Interviewer: The target is a SET domain-containing protein from Brucella, possibly a single domain of it: MTAAPIRYLLSTPSFARNDAEVDFKLRPAPRRRGDKSQWVDGDGIKVRLVSRAANLRGLKQGAEIYVGYGYEHWPLSERIDASILIRMRNFNELAFQNSRI

The starting nanobody, numbered sequentially, is: QVQLVESGGGSVQAGGSLRLSCAASGRTGRFPLMAWFRQAPGKERENVAVINFDGSSTYYAESVKGRFTISRDNAKNTVYLQMNSLKPEDTAVYYCAAAKILTPRFREESAYDYWGQGTQVTVSS

Predicted complex (target, then binder):
């Protein structure tokens, strides 16, 4: 059985609703009452809040990611860690050969 | 709503340089991907360069590698294409594009949600 695809939103808890619902026009899709961390986008794909770089370590290969305004408020060290983890998961071996870091 | 406006196109002799700019308006956060595409007359539109949300990763088409440089200024929501050592085969309409989503499909037109009107670059012998 193949798991349903999921996308991620990089933000903070305090900015996430505005980023998702106003900026990206995502529709709330709480897993349970009171959940403020999950949406569905126009492709029908679930979008989950990521507010810490450590939560990207399980990121599947080729995962698709919204970058919210709240990401600008992550500490620099968190943004560096996230950039490394995302690059490792989002660019296949051929595209990696063209990256500059 | 989001608008992308290219500038900096024009005519130049082979071996010359041009710098294209693309300013984005209507959004308060950064785009996860911004890219340049080009279309020469009678040809399919092709990806030229891509830059990710913090500038840490770039991609260049083989035909421009070493000659073109993509960069971005997130404070201005602007992406640039520095084009050096221009050749007549670089003659095309250049399009700026931006995506809402960071995706490994970054070379595909379908990954990009917003497009500029295009700016003409003409390189004469």
């Amino acid at each position: 059985m193949t798991a349903a695809p999921i996308r991620y939103l990089l933000s903070t808890p305090s900015f996430a609703r505005n980023d998702a619902e106003v900026d990206f026009k995502l529709r709330p899709a709480p897993r349970r009452r009171g959940d403020k961390s999950q949406w569905v986008d126009g492709d029908g794909i679930k979008v989950r809040l990521v507010s810490r770089a450590a939560n990207l370590r399980g990121l599947k290969q080729g995962a698709e990611i919204y970058v919210g305004y709240g990401y600008e408020h992550w500490p620099l060290s968190e943004r560096i860690d996230a950039s490394i983890l995302i690059r490792m998961r989002n660019f296949n071996e051929l595209a990696f050969q063209n990256s500059r870091i | 709503q989001v608008q992308l406006v290219e500038s900096g196109g024009g005519s130049v002799q082979a071996g010359g340089s041009l710098r294209l700019s693309c300013a984005a308006s209507g959004r308060t956060g950064r785009f996860p991907l911004m890219a340049w595409f080009r279309q020469a007359p009678g040809k399919e539109r092709e990806n030229v360069a891509v830059i990710n949300f913090d500038g840490s990763s770039t991609y260049y088409a083989e035909s421009v590698k070493g000659r073109f440089t993509i960069s971005r200024d997130n404070a201005k929501n602007t992406v640039y294409l520095q084009m050096n050592s221009l050749k007549p085969e670089d003659t095309a309409v250049y399009y700026c594009a931006a995506a809402k989503i960071l995706t490994p499909r970054f070379r595909e037109e379908s990954a990009y949600d917003y497009w500029g009107q295009g700016t003409q670059v003409t390189v004469s012998s």

Designer: Every structure and binding effect discussed here is inferred by computation, not observed.

Interviewer: What do S56N and S57V in CDR2 do, together with T103V in CDR3?

Designer: Predicted binding is reduced. Val57 adds contact with the target's Arg87, but Asn56 gives up serine's hydrogen bond to target Ser83. Valine lacks the hydroxyl through which Thr103 bonds to target Glu64, and the binder's Arg105 loses its salt bridge to that glutamate. These polar losses may outweigh the new contacts, so the starting design remains the current lead.

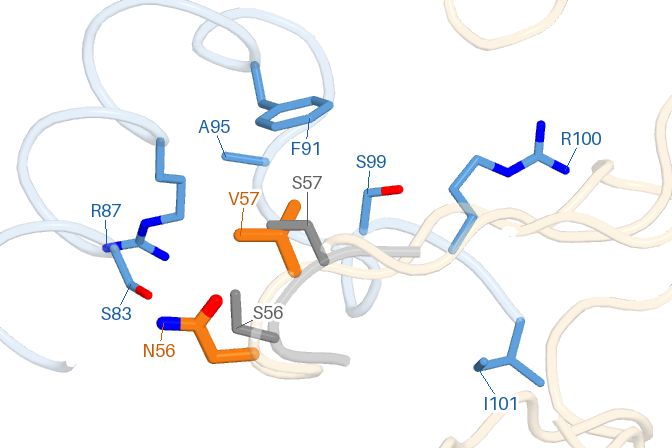
S57V and S56N near target Ser83, Arg87 and Phe91, with old side chains gray, new ones orange and target residues blue. The close-ups each come from a single predicted structure, whose polar contacts are dashed; the description keeps to bonds found in a majority of the models.

Interviewer: What about G29I in CDR1?

Designer: Predicted affinity is essentially unchanged. Gly29 only grazes the target's Tyr69, whereas isoleucine reaches target Asp23 and Phe24. The added contact brings no evident benefit, and the substitution is set aside.

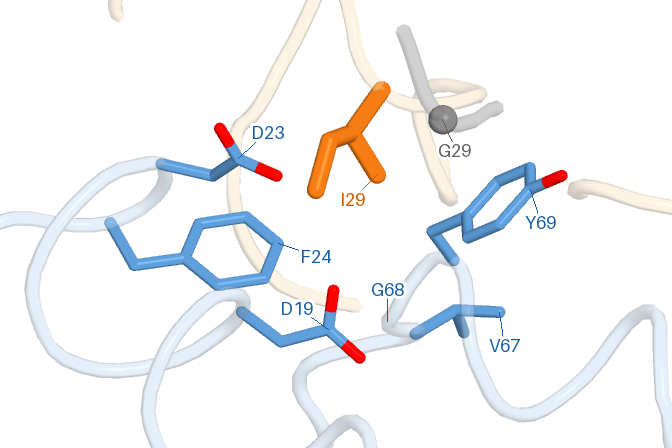
G29I beside target Asp23, Phe24 and Tyr69.

Interviewer: And F106Y in CDR3?

Designer: It is predicted to be harmless, but no improvement. Either ring rests against the target's Phe91, so the extra hydroxyl seems to matter little. Phe106 stays.

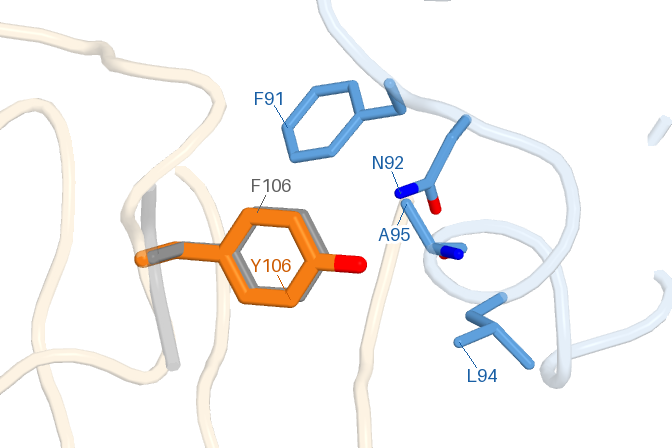
F106Y beside target Phe91 and Leu94.

Interviewer: How does a mutant with D54Y and Y59K in CDR2 and L102E in CDR3 fare?

Designer: Predicted affinity falls sharply, and the complex cannot be modelled reliably. In the current lead, Asp54 hydrogen-bonds to target Ser83, Tyr59 has no consistent partner, and Leu102 lies against target Ile65, sharing a backbone hydrogen bond with it. A charge in that hydrophobic spot could be costly, but the substitutions cannot be judged separately.

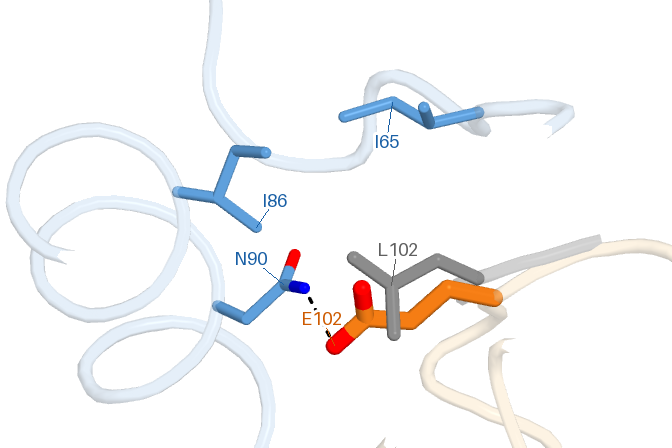
L102E near target Ile65, Ile86 and Asn90.

Interviewer: What happens with G29I, S56G and I101L, one in each CDR?

Designer: Predicted binding is improved, and this becomes the current lead. Ile29 again meets the target's Asp23 and Phe24. Gly56 trades the bond to target Ser83 for a backbone hydrogen bond to target Asn98, and the binder's Asp54 gains a salt bridge with target Arg87. Leu101 covers the same target residues as isoleucine: Arg7, Glu64, Ile65 and Tyr66. Since G29I alone is neutral, the gain probably involves glycine's flexibility, leucine's shape or the combination.

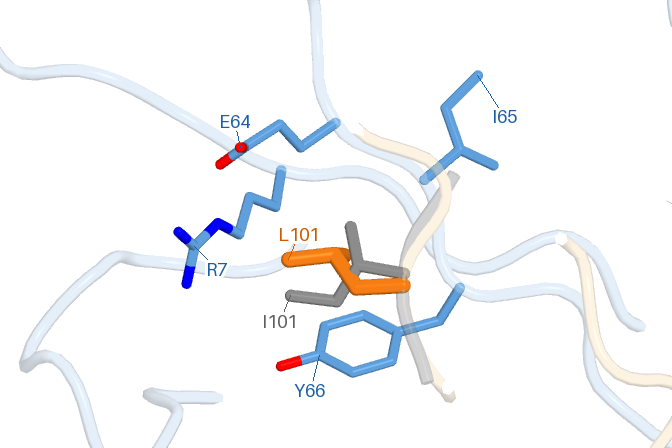
I101L against target Arg7, Glu64, Ile65 and Tyr66.

Interviewer: Suppose R30I in CDR1 is combined with the reversions G56S and L101I?

Designer: That gives a predicted loss. Ile30 still touches target Glu72 but cannot form arginine's salt bridge with it. Ser56 returns to target Ser83, the link between binder Asp54 and target Arg87 disappears, and Ile101 keeps leucine's partners. Undoing the earlier substitutions could account for the loss, so R30I cannot be singled out. The current lead stands.

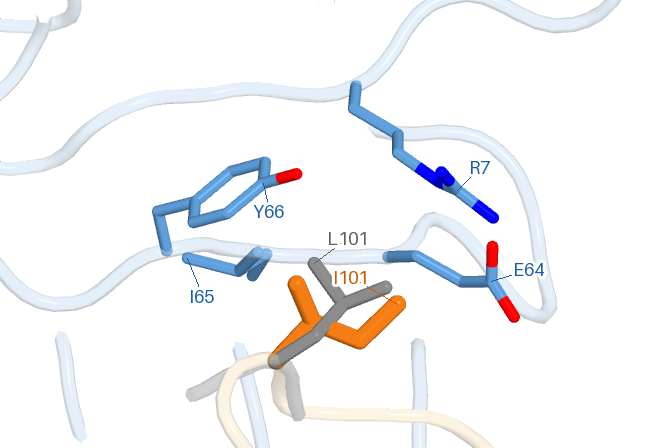
L101I against target Arg7, Glu64, Ile65 and Tyr66.

Interviewer: What does P32A do in CDR1?

Designer: Predicted affinity rises, making this mutant the current lead. Proline sits against the target's Val67, while alanine only brushes Val67 and Ile65. The binder's Arg30 settles against target Glu72, although Asp54 loses its salt bridge to target Arg87. The contacts do not readily explain the gain; perhaps removing proline's rigid ring lets the loop fit more comfortably.

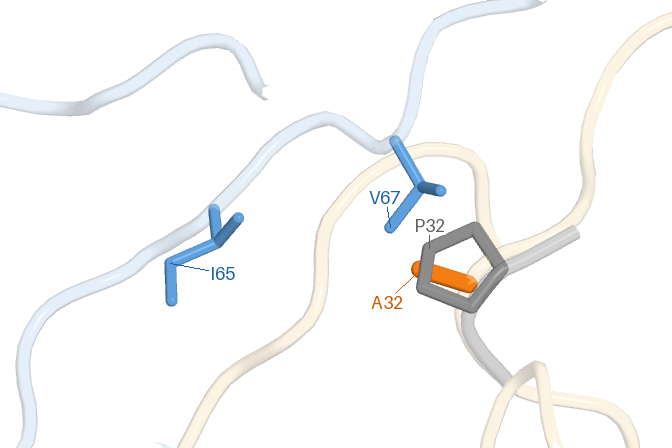
P32A beside target Ile65 and Val67.

Interviewer: What about L101W in CDR3?

Designer: It is predicted to be very harmful, and no dependable binding arrangement emerges. Leu101 nestles against the target's Arg7 and its Glu64 to Tyr66 strand, where tryptophan's double ring is probably too bulky. Leucine stays.

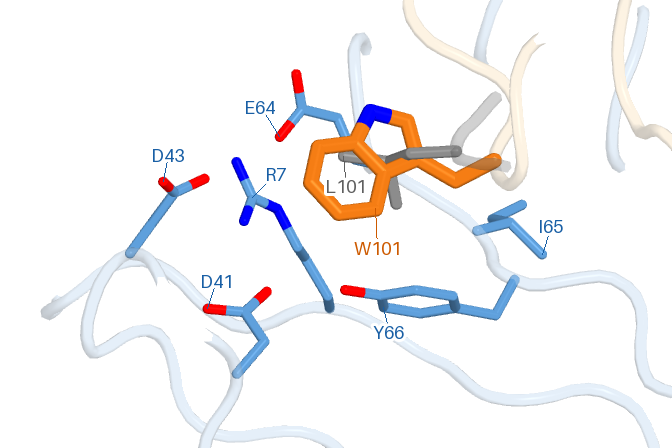
L101W near target Arg7, Glu64, Ile65 and Tyr66.

Interviewer: And I29R in CDR1 with L101V and L102W in CDR3?

Designer: Predicted affinity is much lower. Position 29 swaps faint contact with target Asp23 and Phe24 for faint contact with target Tyr69. The shorter Val101 no longer reaches target Arg7. Trp102 keeps the backbone bond to target Ile65 and the contact with target Phe91, but loses leucine's packing against Ile65. A poorer CDR3 fit along the strand is the likely cause, and nothing is kept.

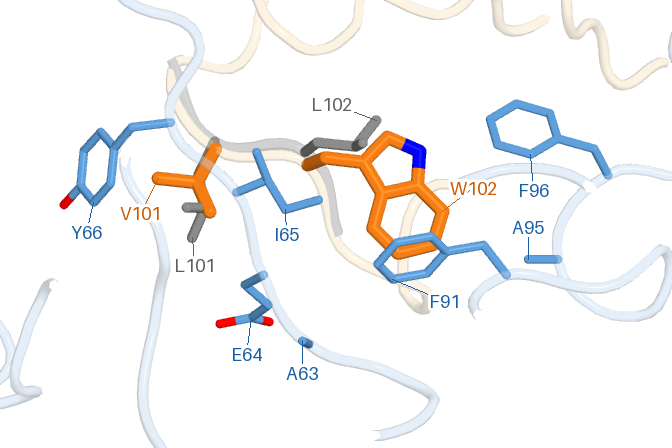
L102W and L101V near target Glu64, Ile65, Tyr66 and Phe91.

Interviewer: What if CDR2 takes N52K, F53Y and D54R?

Designer: The predicted loss is large, with no trustworthy placement of the nanobody. Asn52 has no regular partner, but Phe53 fits among the target's Val67, Tyr71 and Ile86, and Asp54 bonds to target Ser83. A hydroxyl in that hydrophobic patch, or new positive charge near target Arg87, might be responsible. The current lead is retained.

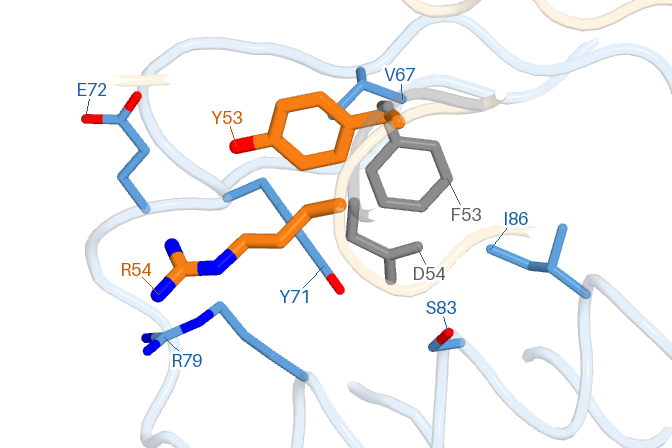
F53Y and D54R laid onto the earlier design's pose, near target Val67, Tyr71, Ser83 and Ile86.

Interviewer: What does D54Y do by itself?

Designer: Predicted binding is reduced. Tyrosine leans on the target's Ser83 without making aspartate's hydrogen bond. That helix seems to prefer a small polar partner to a ring, so Asp54 stays.

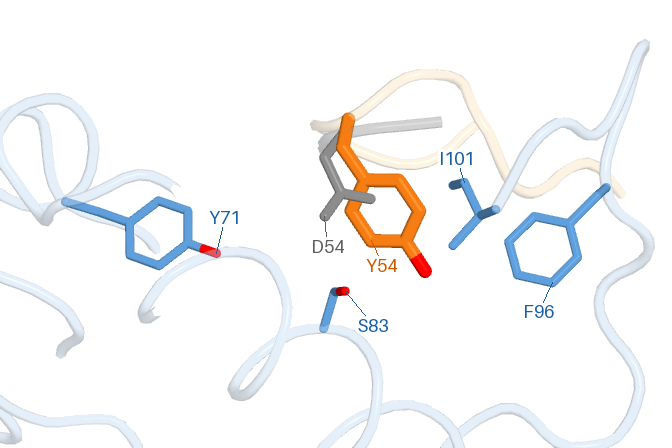
D54Y near target Tyr71 and Ser83.

Interviewer: How about D54G with T103I and R105K in CDR3?

Designer: Predicted affinity drops steeply. Gly54 loses the hydrogen bond to target Ser83, and Ile103 touches target Glu64 without bonding to it. Lys105 escapes arginine's uncomfortable proximity to the like-charged target Arg7, but finds no stable partner. The lost hydrogen bonds plausibly dominate, and the mutant is dropped.

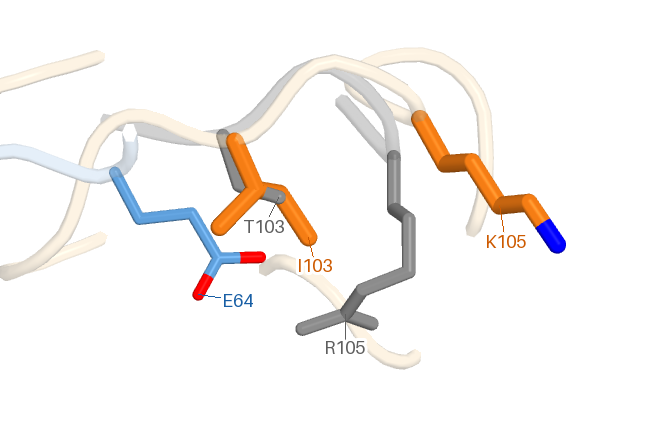
T103I and R105K near target Glu64.

Interviewer: And L101T alone?

Designer: It brings a large predicted loss. Threonine keeps the target's Ile65 and Tyr66 but lets go of Arg7 and Glu64. It is probably too short and polar to replace leucine, and new CDR2 contacts with target Gln97 and Asn98 do not compensate. Leu101 remains.

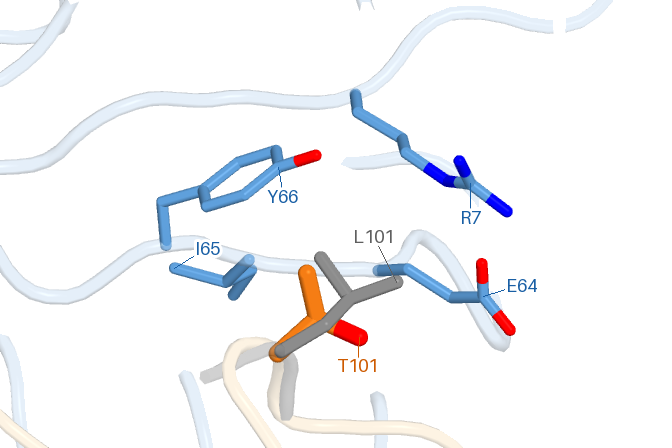
L101T beside target Arg7, Glu64, Ile65 and Tyr66.

Interviewer: What does T103Y do?

Designer: Predicted binding is greatly reduced. Tyrosine touches target Glu64, but threonine's hydrogen bond is gone and the nanobody shifts on the target. Valine and isoleucine also lose this bond in the earlier mutants, suggesting that the site needs a hydroxyl held close to the backbone. Thr103 stays.

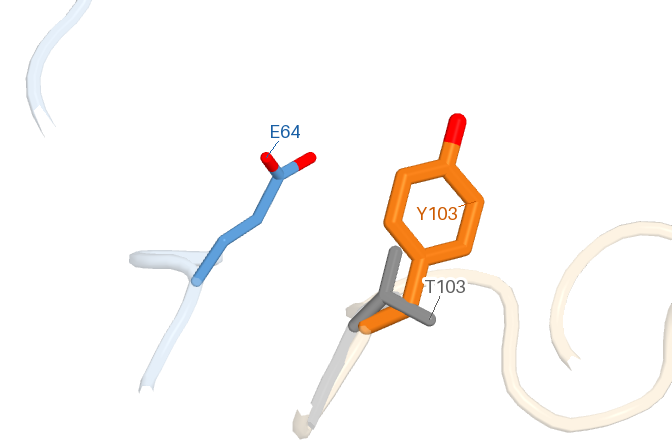
T103Y beside target Glu64.

Interviewer: What about R30I with G56N and S57T?

Designer: Predicted affinity holds about level. Ile30 gives up the salt bridge to target Glu72 but lies against Val67, Tyr69 and Glu72. Gly56 has no lasting contact in the current lead, and Asn56 only skims target Arg87. Thr57 hydrogen-bonds to Arg87, which serine hardly reaches, and meets target Leu94, while binder Asp54 regains its bridge to Arg87. Gains and losses may cancel, and the current lead is kept.

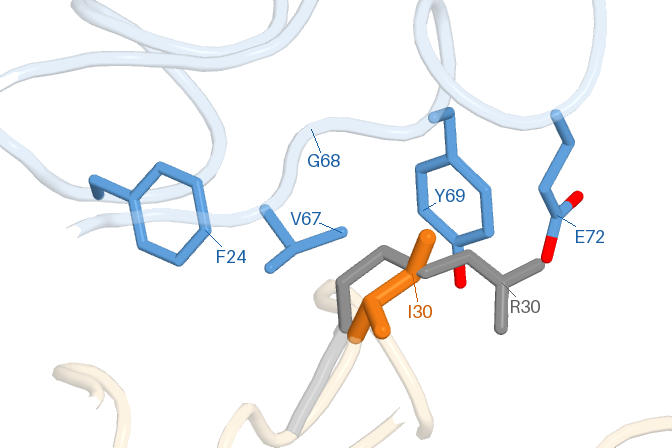
R30I near target Val67, Tyr69 and Glu72.

Interviewer: And L101P?

Designer: Predicted affinity is far lower, and the modelling yields no convincing complex. Proline lacks leucine's reach and may distort the backbone just where the binder's Leu102 bonds to target Ile65. It is not adopted.

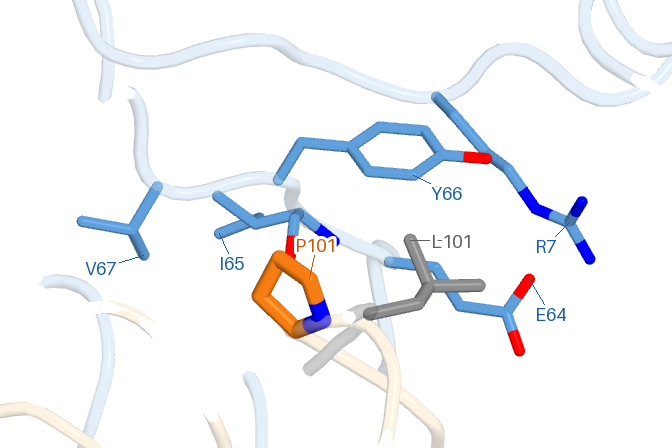
L101P laid onto the earlier design's pose, near target Arg7, Glu64, Ile65 and Tyr66.

Interviewer: What if G56T and S57Y accompany L101P?

Designer: This too is predicted to be very harmful, again without a credible complex. The CDR2 residues being replaced have little contact with the target. L101P alone already causes a large predicted loss, so this says little about the other substitutions. The current lead stands.

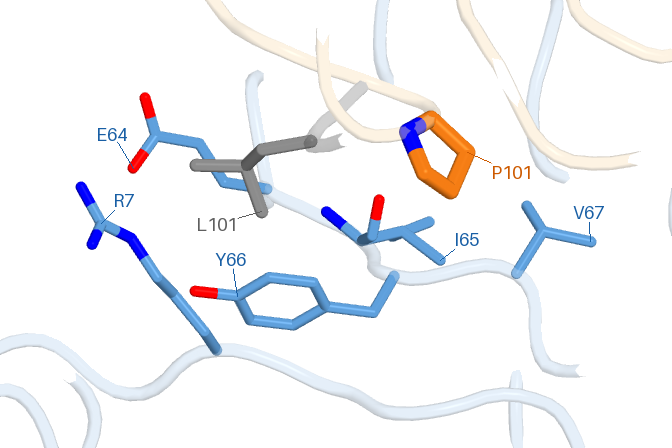
L101P from the combined mutant, laid onto the earlier design's pose near target Arg7 and Glu64 through Val67.

Interviewer: How does R30I fare with N52D and S57T?

Designer: Predicted binding is about unchanged. Ile30 again replaces the salt bridge with packing against target Val67, Tyr69 and Glu72. Asp52, like asparagine, has no consistent partner, and Thr57 rests against target Arg87 and Leu94. Arg30 therefore looks replaceable, at least alongside Thr57, but the mutant is not carried forward.

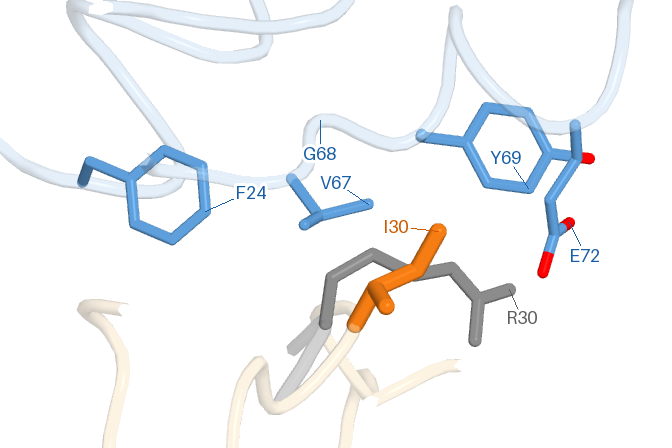
R30I beside target Val67, Gly68, Tyr69 and Glu72.

Interviewer: Which design is best overall?

Designer: The one carrying G29I, P32A, S56G and I101L, with a confidently modelled interface and far better predicted binding than the start: QVQLVESGGGSVQAGGSLRLSCAASGRTIRFALMAWFRQAPGKERENVAVINFDGGSTYYAESVKGRFTISRDNAKNTVYLQMNSLKPEDTAVYYCAAAKLLTPRFREESAYDYWGQGTQVTVSS

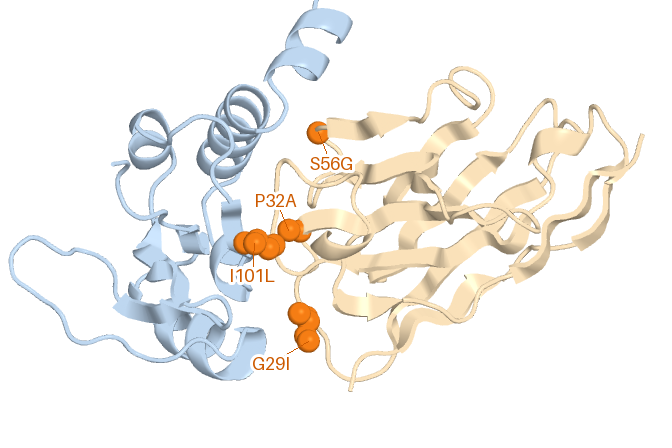
The whole final complex, with the target pale blue, the binder pale orange and side chains that differ from the start as orange spheres.

Interviewer: What does this target want from a binder?

Designer: The predictions favor a close CDR3 fit along the target's Glu64 to Tyr66 strand. That means a medium-sized aliphatic residue at binder position 101, with leucine in the best design, Leu102 bonding through its backbone to target Ile65, and Thr103 offering its hydroxyl to target Glu64. At 106, either phenylalanine or tyrosine suits target Phe91.

In CDR2, they favor keeping Phe53 against target Val67, Tyr71 and Ile86, and Asp54 bonded to target Ser83. In CDR1, alanine is preferred to proline at 32, and Arg30 pairs with target Glu72, though isoleucine can be tolerated there. Ile29 and Gly56 belong to the best design without a demonstrated benefit of their own.

The clearest things to avoid are tryptophan, threonine or proline at binder position 101, and tyrosine at 54 or 103. Extra contacts at the edges bring little predicted benefit, and do not appear to make up for disturbing this core.